# Nanobody changes at the interface with YlxQ

The target is the putative ribosomal protein YlxQ from Clostridia.

Target sequence: MNDVYNLLGLAYRAGKVAWGYQAVMAALKRRKVFLLLMAGDSSPRLKRKLLTTCREYAIEGIVYGDKVTMGAALGKPPCAVVGVTDANLARLIRQHVREVGA

Starting nanobody, numbered sequentially along the chain: AVQLQASGGGFVQPGGSLRLSCAASGFTSSIALMGWFRQAPGKEREFVSAIFMRSGSTYYADSVKGRFTISRDNSKNTVYLQMNSLRAEDTATYYCAAYTNGRGRGYPPALYWGQGTQVTVSS

Predicted complex (target, then binder):
Amino acid sequence: MNDVYNLLGLAYRAGKVAWGYQAVMAALKRRKVFLLLMAGDSSPRLKRKLLTTCREYAIEGIVYGDKVTMGAALGKPPCAVVGVTDANLARLIRQHVREVGA
Amino acid sequence: AVQLQASGGGFVQPGGSLRLSCAASGFTSSIALMGWFRQAPGKEREFVSAIFMRSGSTYYADSVKGRFTISRDNSKNTVYLQMNSLRAEDTATYYCAAYTNGRGRGYPPALYWGQGTQVTVSS
């Protein structure tokens, strides 16, 4: 499992990840989300909606990986979206996504 | 039994130093990451530092970068947090954590916590 998913799994187990659409939206309303990850195999309409929401809340949204792998990183079923709720873990995850995606 | 034994906390004046250690034992799955979180009274537990056990890559919260250094001794399955230039805002219970990412079916990802060690920085 790569460093992005290792950090995400650690963050989830430390209580620093909102998992799934409804939990992510609730955490966004509370201004607790610092990074939003969307699975690449999510519908284009969902990805556009989430990216628009990220701009509205002034947070970064990144398309990365797929639903099955993202769910597996958390020990959960396939998942389209997660939100990282710790600023430092979000920064570290973002750094690793950029290093892979160049 | 899985254990994380943390030690090295104490009372120190601002500008002082402490070194925390955390020894892991009883793990049957490979530990991917070890690190430290901290929790001050009335606050949420927050990330402090982590080290990837295989590569040795290190990570720090912005508030401790340049002052804290995490290191490992893989022969002892132990990590250390050297805390220099301590400030009052570093006062917290420090928790060692170990993350296993699973090595196949039947071994789900898991995060293990130590008991915590108190660090108090006061003038």
């Amino acid at each position: 499992m790569n460093d992005v998913y290792n950090l995400l799994g650690l963050a989830y187990r430390a209580g620093k990840v909102a998992w799934g659409y409804q939990a992510v939206m609730a955490a966004l309303k509370r201004r607790k989300v610092f990074l939003l990850l969307m699975a690449g195999d999510s519908s284009p309409r969902l990805k556009r909606k989430l990216l628009t929401t990220c701009r509205e809340y002034a947070i970064e949204g990144i398309v990365y990986g797929d639903k099955v792998t993202m769910g597996a990183a958390l020990g959960k079923p396939p998942c389209a979206v997660v939100g990282v709720t710790d600023a430092n873990l979000a920064r570290l995850i973002r750094q690793h996504v950029r290093e892979v995606g160049a | 039994a899985v254990q994380l034994q943390a030690s090295g906390g104490g009372f120190v004046q601002p500008g002082g130093s402490l070194r925390l250690s955390c020894a892991a034992s009883g793990f049957t799955s490979s530990i991917a990451l070890m690190g430290w979180f901290r929790q001050a009274p009335g606050k949420e537990r927050e990330f402090v530092s982590a080290i990837f056990m295989r590569s040795g890559s290190t990570y720090y919260a912005d508030s401790v970068k340049g002052r804290f250094t995490i290191s490992r001794d893989n022969s002892k399955n132990t990590v250390y947090l050297q805390m220099n230039s301590l400030r009052a805002e570093d006062t917290a219970t420090y928790y060692c954590a170990a993350y296993t990412n699973g090595r196949g079916r039947g071994y789900p990802p898991a995060l293990y916590w130590g008991q915590g060690t108190q660090v108090t920085v006061s003038s």

All structures and outcomes here are computed predictions, and none is measured.

## The CDR1 and CDR2 side

The first mutant is M53->W, in the binder's CDR2, where the methionine has no steady contact with the target. The short version for M53->W: likely no change in predicted binding. The tryptophan finds no partner either, and binder L33 loses contact with target N6. Extra bulk probably offers little at a position that does not reach the target. The starting design remains the reference.

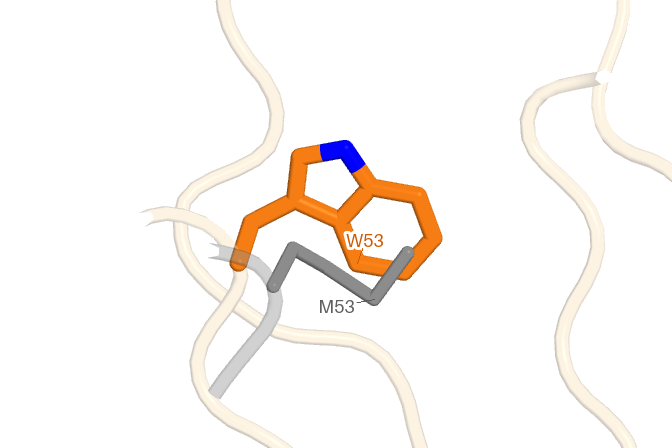
M53->W, with the old side chain gray and the new one orange; target residues are blue in close-ups, but none is near enough to draw here. The close-ups each come from a single predicted structure, whose polar contacts are dashed; the text counts only contacts that most of the models share.

Next is L33->I + Y107->H. In CDR1, L33 rests against target N6 and L10, while Y107 in CDR3 has no lasting contact. For this mutant, predicted affinity rises relative to the reference. I33 keeps the leucine's contacts and adds target L7, and H107 stays off the target. Isoleucine branches closer to the backbone, which may suit this leucine-rich helix face, although neither change is tested alone. Both are carried into the new reference.

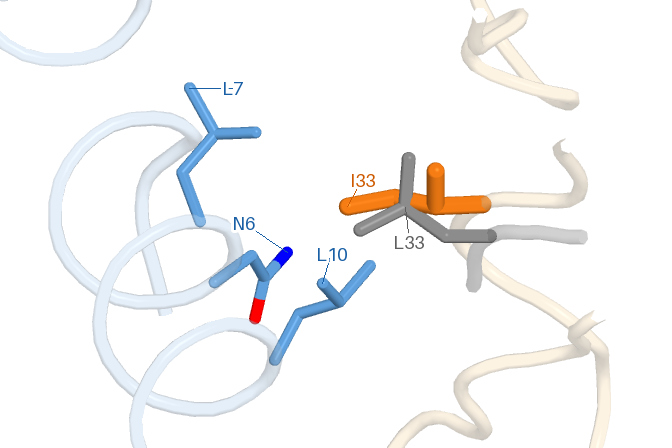
L33->I beside target N6, L7 and L10.

## CDR3 and the target's N-terminal helix

L111->W replaces a CDR3 leucine that lies against target R13 and A14. Carrying L111->W, the binder is predicted to attach far less firmly. W111 touches target L10 and R13 but leaves A14, and the pose shifts. Binder Y59 picks up target D3 and L7, while binder I33, F37 and F52 lose target N6, L10 and D3, respectively. The indole seems too large to fit without displacing the nanobody. The reference keeps L111.

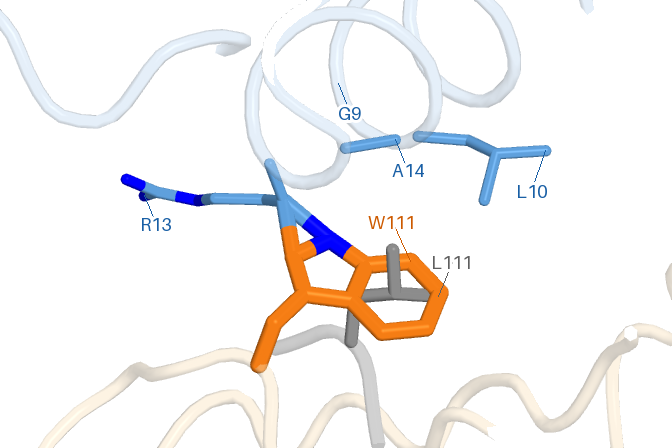
L111->W with target G9, L10, R13 and A14.

R105->E reverses the charge of a CDR3 residue with no steady target contact. The short version: better predicted binding. E105 has no stable partner either, but binder N101 regains a hydrogen bond to target N6 seen in the starting design, and binder P109 meets target G75. The effect looks indirect, perhaps through loop shape or less repulsion from the target's basic residues. This mutant becomes the reference.

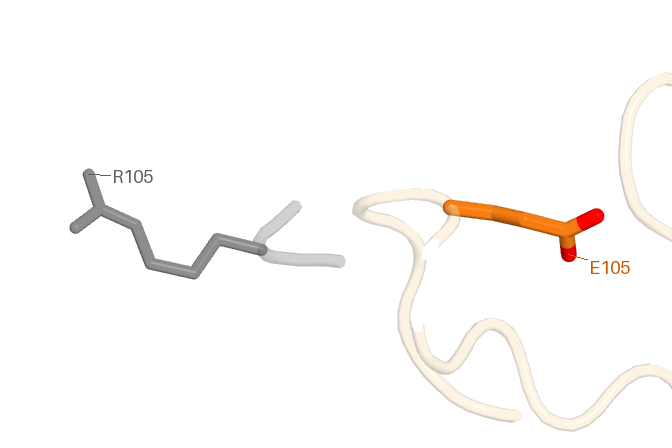
R105->E, with the old binder laid onto the new pose and no target residue near enough to draw.

N101->P removes the CDR3 asparagine that hydrogen-bonds to target N6. For the N101->P mutant, computed affinity rises over the reference. P101 only grazes target M1 and N6, so its own contacts do not explain the gain. Proline restricts the backbone and may hold CDR3 in a shape that is worth more than the lost bond. P101 joins the reference.

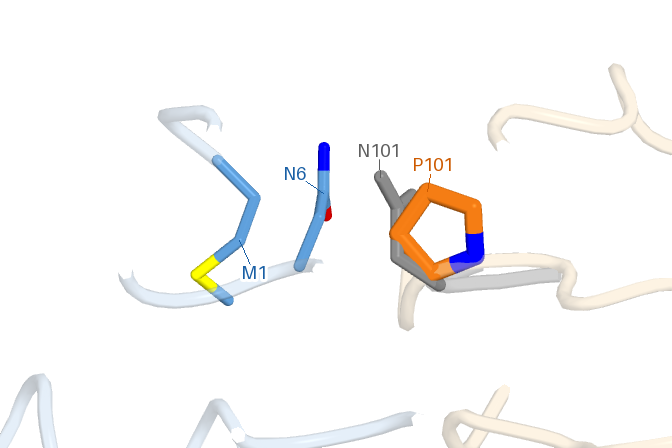
N101->P near target M1 and N6.

## The target's C-terminal helix and the CDR1 edge

Y59->W alters a CDR2 tyrosine that sits against target L92 and H96 and hydrogen-bonds to H96. With this change, the binder is expected to hold the target less firmly. W59 still touches both residues and adds target Q95, and binder D62 settles against target R91, but the bond to H96 is gone. A well-placed hydroxyl appears to matter more here than a broader ring. Y59 stays.

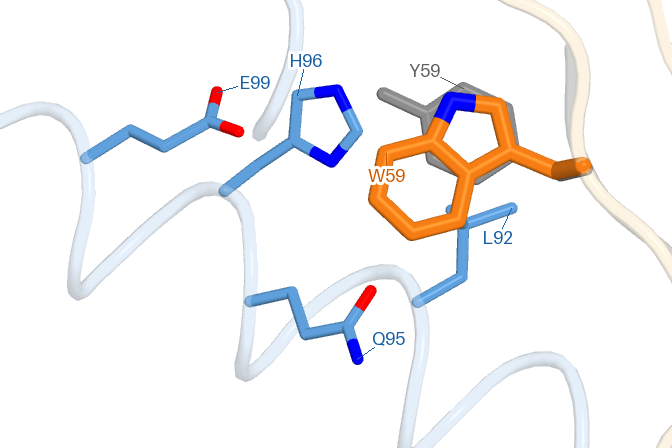
Y59->W with target L92, Q95, H96 and E99.

S30->N changes a CDR1 serine that has no persistent contact with the target. In short, predicted binding is about the same. N30 also stays clear of the target, which is probably why exchanging these small polar side chains matters little. The reference keeps S30.

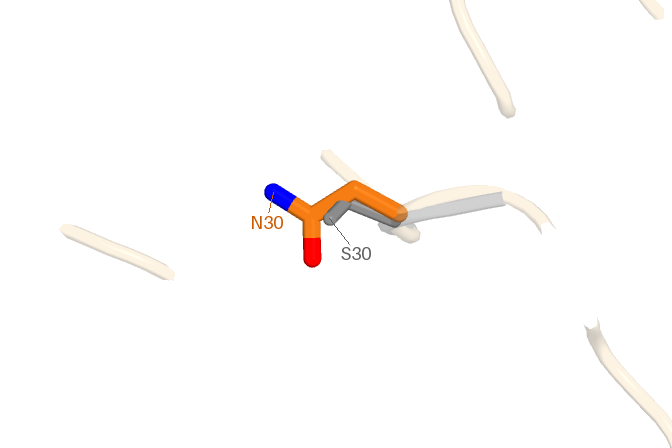
S30->N, with no target residue close enough to be shown.

## CDR3 between target L10 and A73

Y99->K replaces a CDR3 tyrosine that, in the reference, covers target N6, G9 and L10 and hydrogen-bonds to the backbone of target A73. For this mutant, predicted affinity falls sharply. K99 retains G9 and L10 but loses N6 and the A73 bond. Binder I33 also leaves N6, and binder P109 leaves target G75. Gains elsewhere, including a salt bridge from binder E44 to target K32, do not compensate. Glycine leaves a shallow hollow on a helix, and a flat ring probably fills the one at G9 better than a flexible chain. The change is dropped.

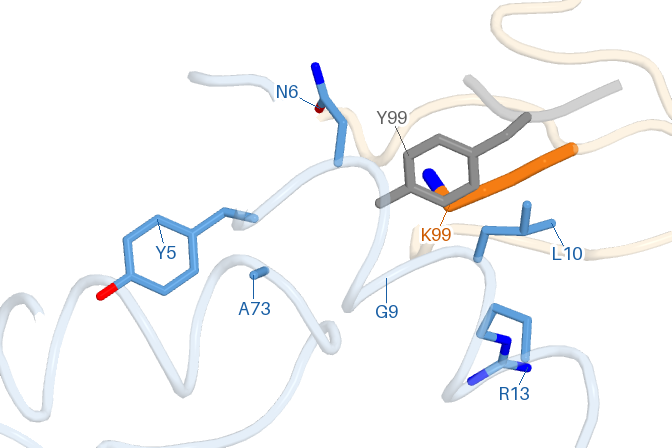
Y99->K among target Y5, N6, G9, L10, R13 and A73.

Y99->V puts a small branched residue in place of the same ring, which spans from the N-terminal helix to target A73. Carrying Y99->V, the binder is modelled to attach much less firmly. V99 reaches only target L10. The loop finds other partners, with binder G102 bonding to target M1 and N6 and binder E105 touching target V68. Meanwhile binder I33 loses L10, and binder Y59 loses its bond to target H96. Valine seems too short to anchor the loop as tyrosine does, and the reference stands.

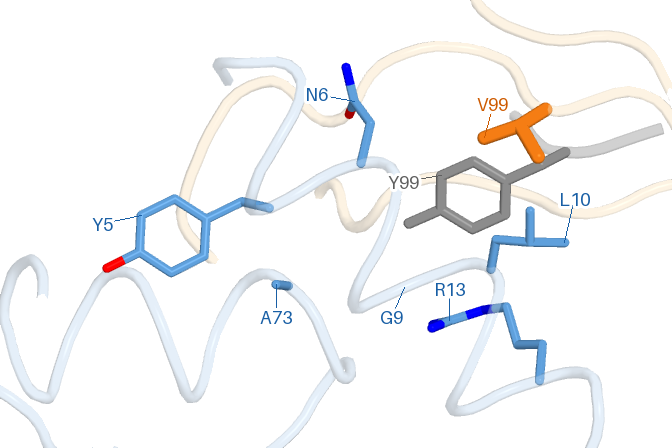
Y99->V, with target residues including N6, G9, L10 and A73.

Y99->L sets a longer aliphatic side chain where tyrosine meets target N6, G9, L10 and A73. The short version for Y99->L: much worse predicted binding. L99 touches G9 and L10 only. Binder G104 gains a backbone bond to target A72, and E105 reaches target K76 and P77, but binder P109 and W113 lose target G75 and A14, respectively. Hydrophobicity alone apparently cannot replace the tyrosine's shape and hydroxyl. Y99 is retained.

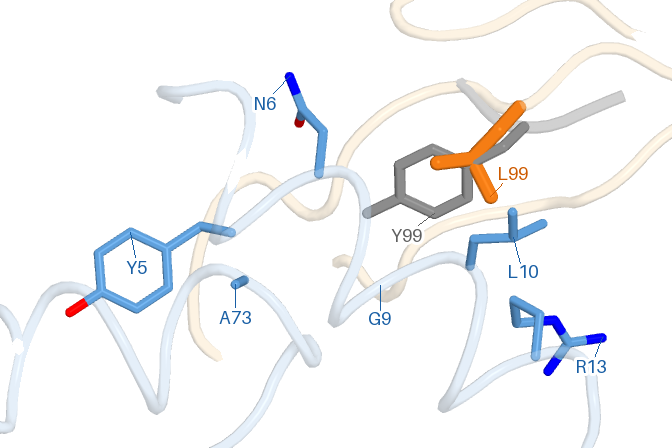
Y99->L in the site formed by target Y5, N6, G9, L10, R13 and A73.

L111->F exchanges the leucine on target R13 and A14 for a phenyl ring. Relative to the reference, computed affinity drops steeply. Like tryptophan, F111 contacts target L10 and R13 and gives up A14, though here the other contacts hold. Both results suggest that leucine fits beside the small A14 in a way that rigid rings cannot. The contacts say little about why the penalty is so large. L111 remains.

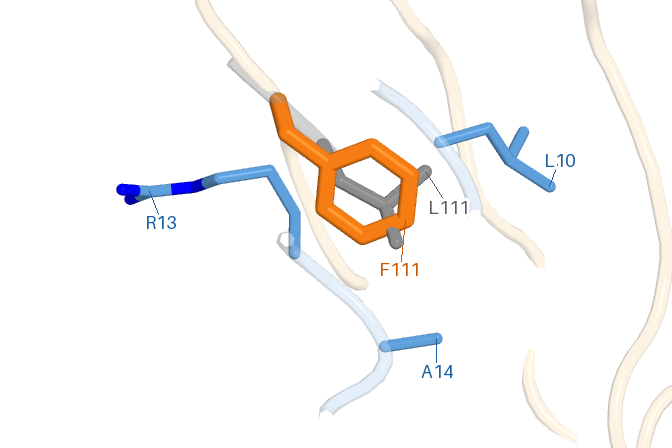
L111->F next to target L10, R13 and A14.

Y99->D + P101->G replaces both the tyrosine linking target N6, G9 and L10 to A73 and the proline that brushes target M1 and N6. Carrying this pair, the binder is predicted to attach less firmly. D99 touches L10 and forms a salt bridge with target R13, which G101 just skims. Polar contacts appear from binder E44 to target K32 and from binder Y59 to target D3, while binder I33 loses target L7 and P109 loses target G75. The missing ring, a looser loop or both could be responsible. Neither change is kept.

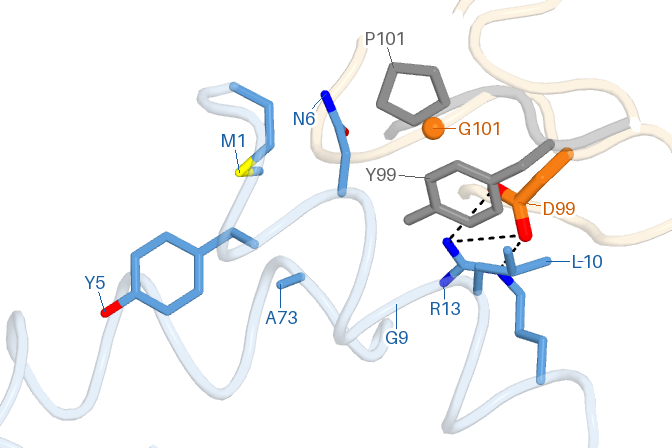
Y99->D + P101->G, with target residues including M1, N6, L10, R13 and A73.

I33->M + P109->T involves both CDR1 and CDR3. I33 lies on target N6, L7 and L10, while P109 nestles against target L74 and G75 and bonds to target R13 through its own backbone. The short version: binding is expected to be far worse. M33 touches the same residues as isoleucine. T109 keeps the backbone bond and adds a side-chain bond to R13, but leaves L74 and G75, and binder Y99 loses its bond to target A73. This hints at a disturbed CDR3, although the two changes cannot be separated. The reference keeps I33 and P109.

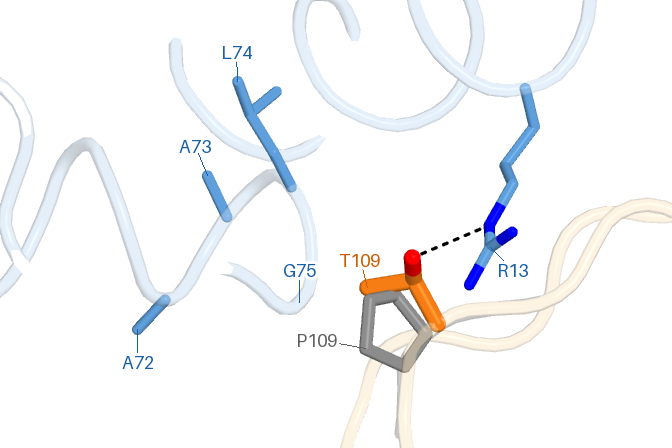
P109->T with target R13, A72, A73, L74 and G75.

P101->K swaps the proline in light contact with target M1 and N6 for a long, charged residue. For the P101->K mutant, predicted affinity falls. K101 makes the same faint contacts, yet binder Y99 loses its bond to target A73 and binder P109 leaves target G75. This supports the idea that proline acts by positioning its neighbours in the loop. The lysine is not carried forward.

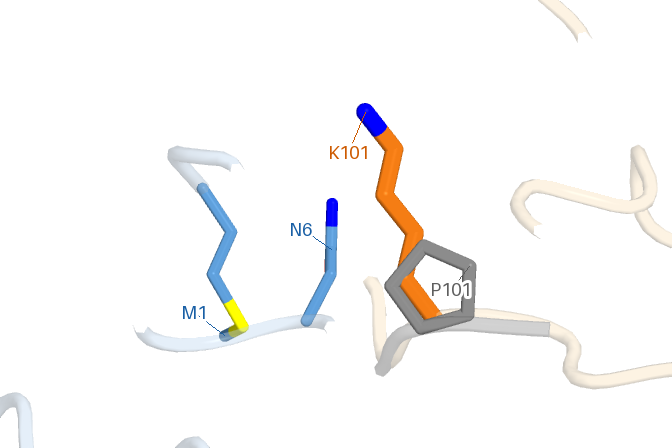
P101->K beside target M1 and N6.

Y99->D now comes alone, replacing the tyrosine on target N6, G9, L10 and A73 with P101 still present. The binder is expected to attach less firmly than the reference. D99 again touches L10 and pairs with target R13. Binder F37 trades L10 for target L89, and binder E44 and F47 gain polar contacts, but binder I33 loses target L7 and binder D62 loses its bond to target N88. The R13 salt bridge may explain why aspartate costs less than lysine, valine or leucine. The reference is unchanged.

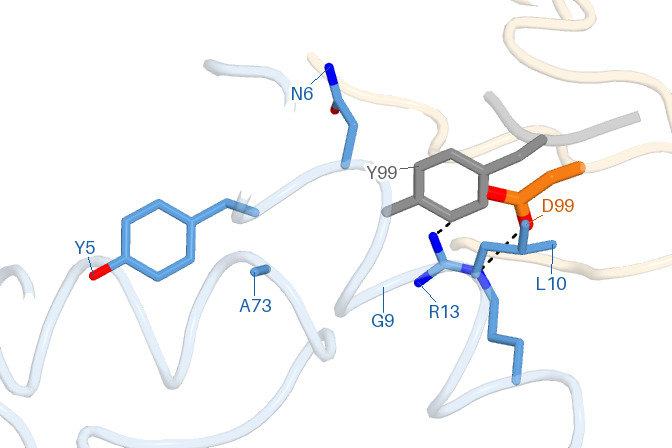
Y99->D among target Y5, N6, G9, L10, R13 and A73.

P101->G is the other half of that pair, removing the proline that skims target M1 and N6. The short version for P101->G: worse predicted binding. G101 only brushes N6. Binder Y99 now bonds to target R13 instead of A73, and binder I33 and P109 lose target L7 and G75, respectively, despite framework gains at target L89 and K32. As with lysine, a freer backbone probably lets CDR3 slip. Each half of the pair is thus unfavorable alone, and P101 stays.

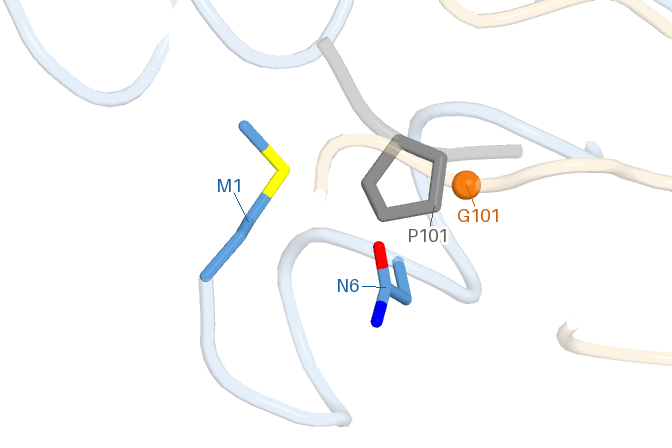
P101->G near target M1 and N6.

Y99->H + L111->E changes the tyrosine on target N6, G9, L10 and A73 together with the leucine on target R13 and A14. For this mutant, modelled affinity falls far below the reference. H99 preserves the contacts with N6, G9 and L10 but lacks the A73 bond. E111 touches R13 without forming a salt bridge and loses A14. New contacts elsewhere, with target L89, K32 and A72, do not make up the difference. A shorter ring and a charge in a nonpolar spot may both contribute, and neither is adopted.

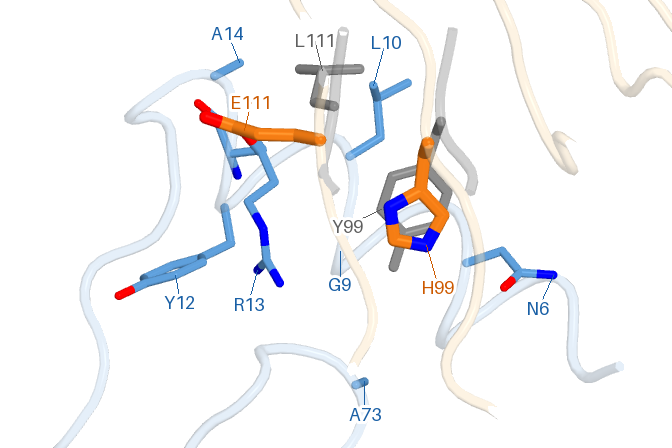
Y99->H + L111->E with target N6, G9, L10, Y12, R13, A14 and A73.

## The whole interface

The best design carries L33->I + N101->P + R105->E + Y107->H. It is predicted to bind far better than the starting nanobody, and its interface is modelled with confidence.

Final sequence: AVQLQASGGGFVQPGGSLRLSCAASGFTSSIAIMGWFRQAPGKEREFVSAIFMRSGSTYYADSVKGRFTISRDNSKNTVYLQMNSLRAEDTATYYCAAYTPGRGEGHPPALYWGQGTQVTVSS

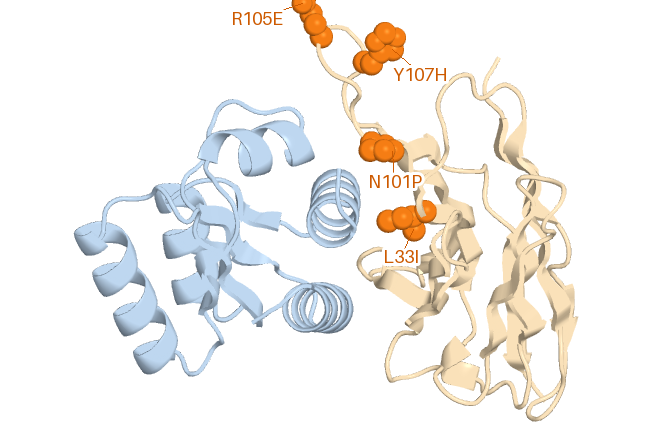
The final complex, with the target pale blue, the binder pale orange and the side chains that differ from the start as orange spheres.

The predictions favor a binder that covers the target's N-terminal helix with closely fitting, mostly nonpolar side chains. Binder position 99 prefers tyrosine, whose ring lies over target G9 and L10 while its hydroxyl reaches the A73 backbone. Position 111 prefers leucine against target R13 and A14. Binder I33, F37, F52 and W113 complete this surface, and P109 reaches target L74 and G75, though positions 33 and 109 are only changed in pairs.

On the C-terminal helix, the models favor tyrosine at binder position 59, bonded to target H96. Binder F47 against target L89 and L92, and the salt bridges from binder D62 to target R91 and binder E44 to target K16, also form part of the interface but are not varied.

Within CDR3, the predictions favor proline at 101 and glutamate over arginine at 105, apparently for indirect reasons. They argue against large rings at 111, tryptophan at 59, flexible residues at 101 and replacements at 99 that give up the tyrosine's ring or its reach to target A73, even when new contacts appear elsewhere.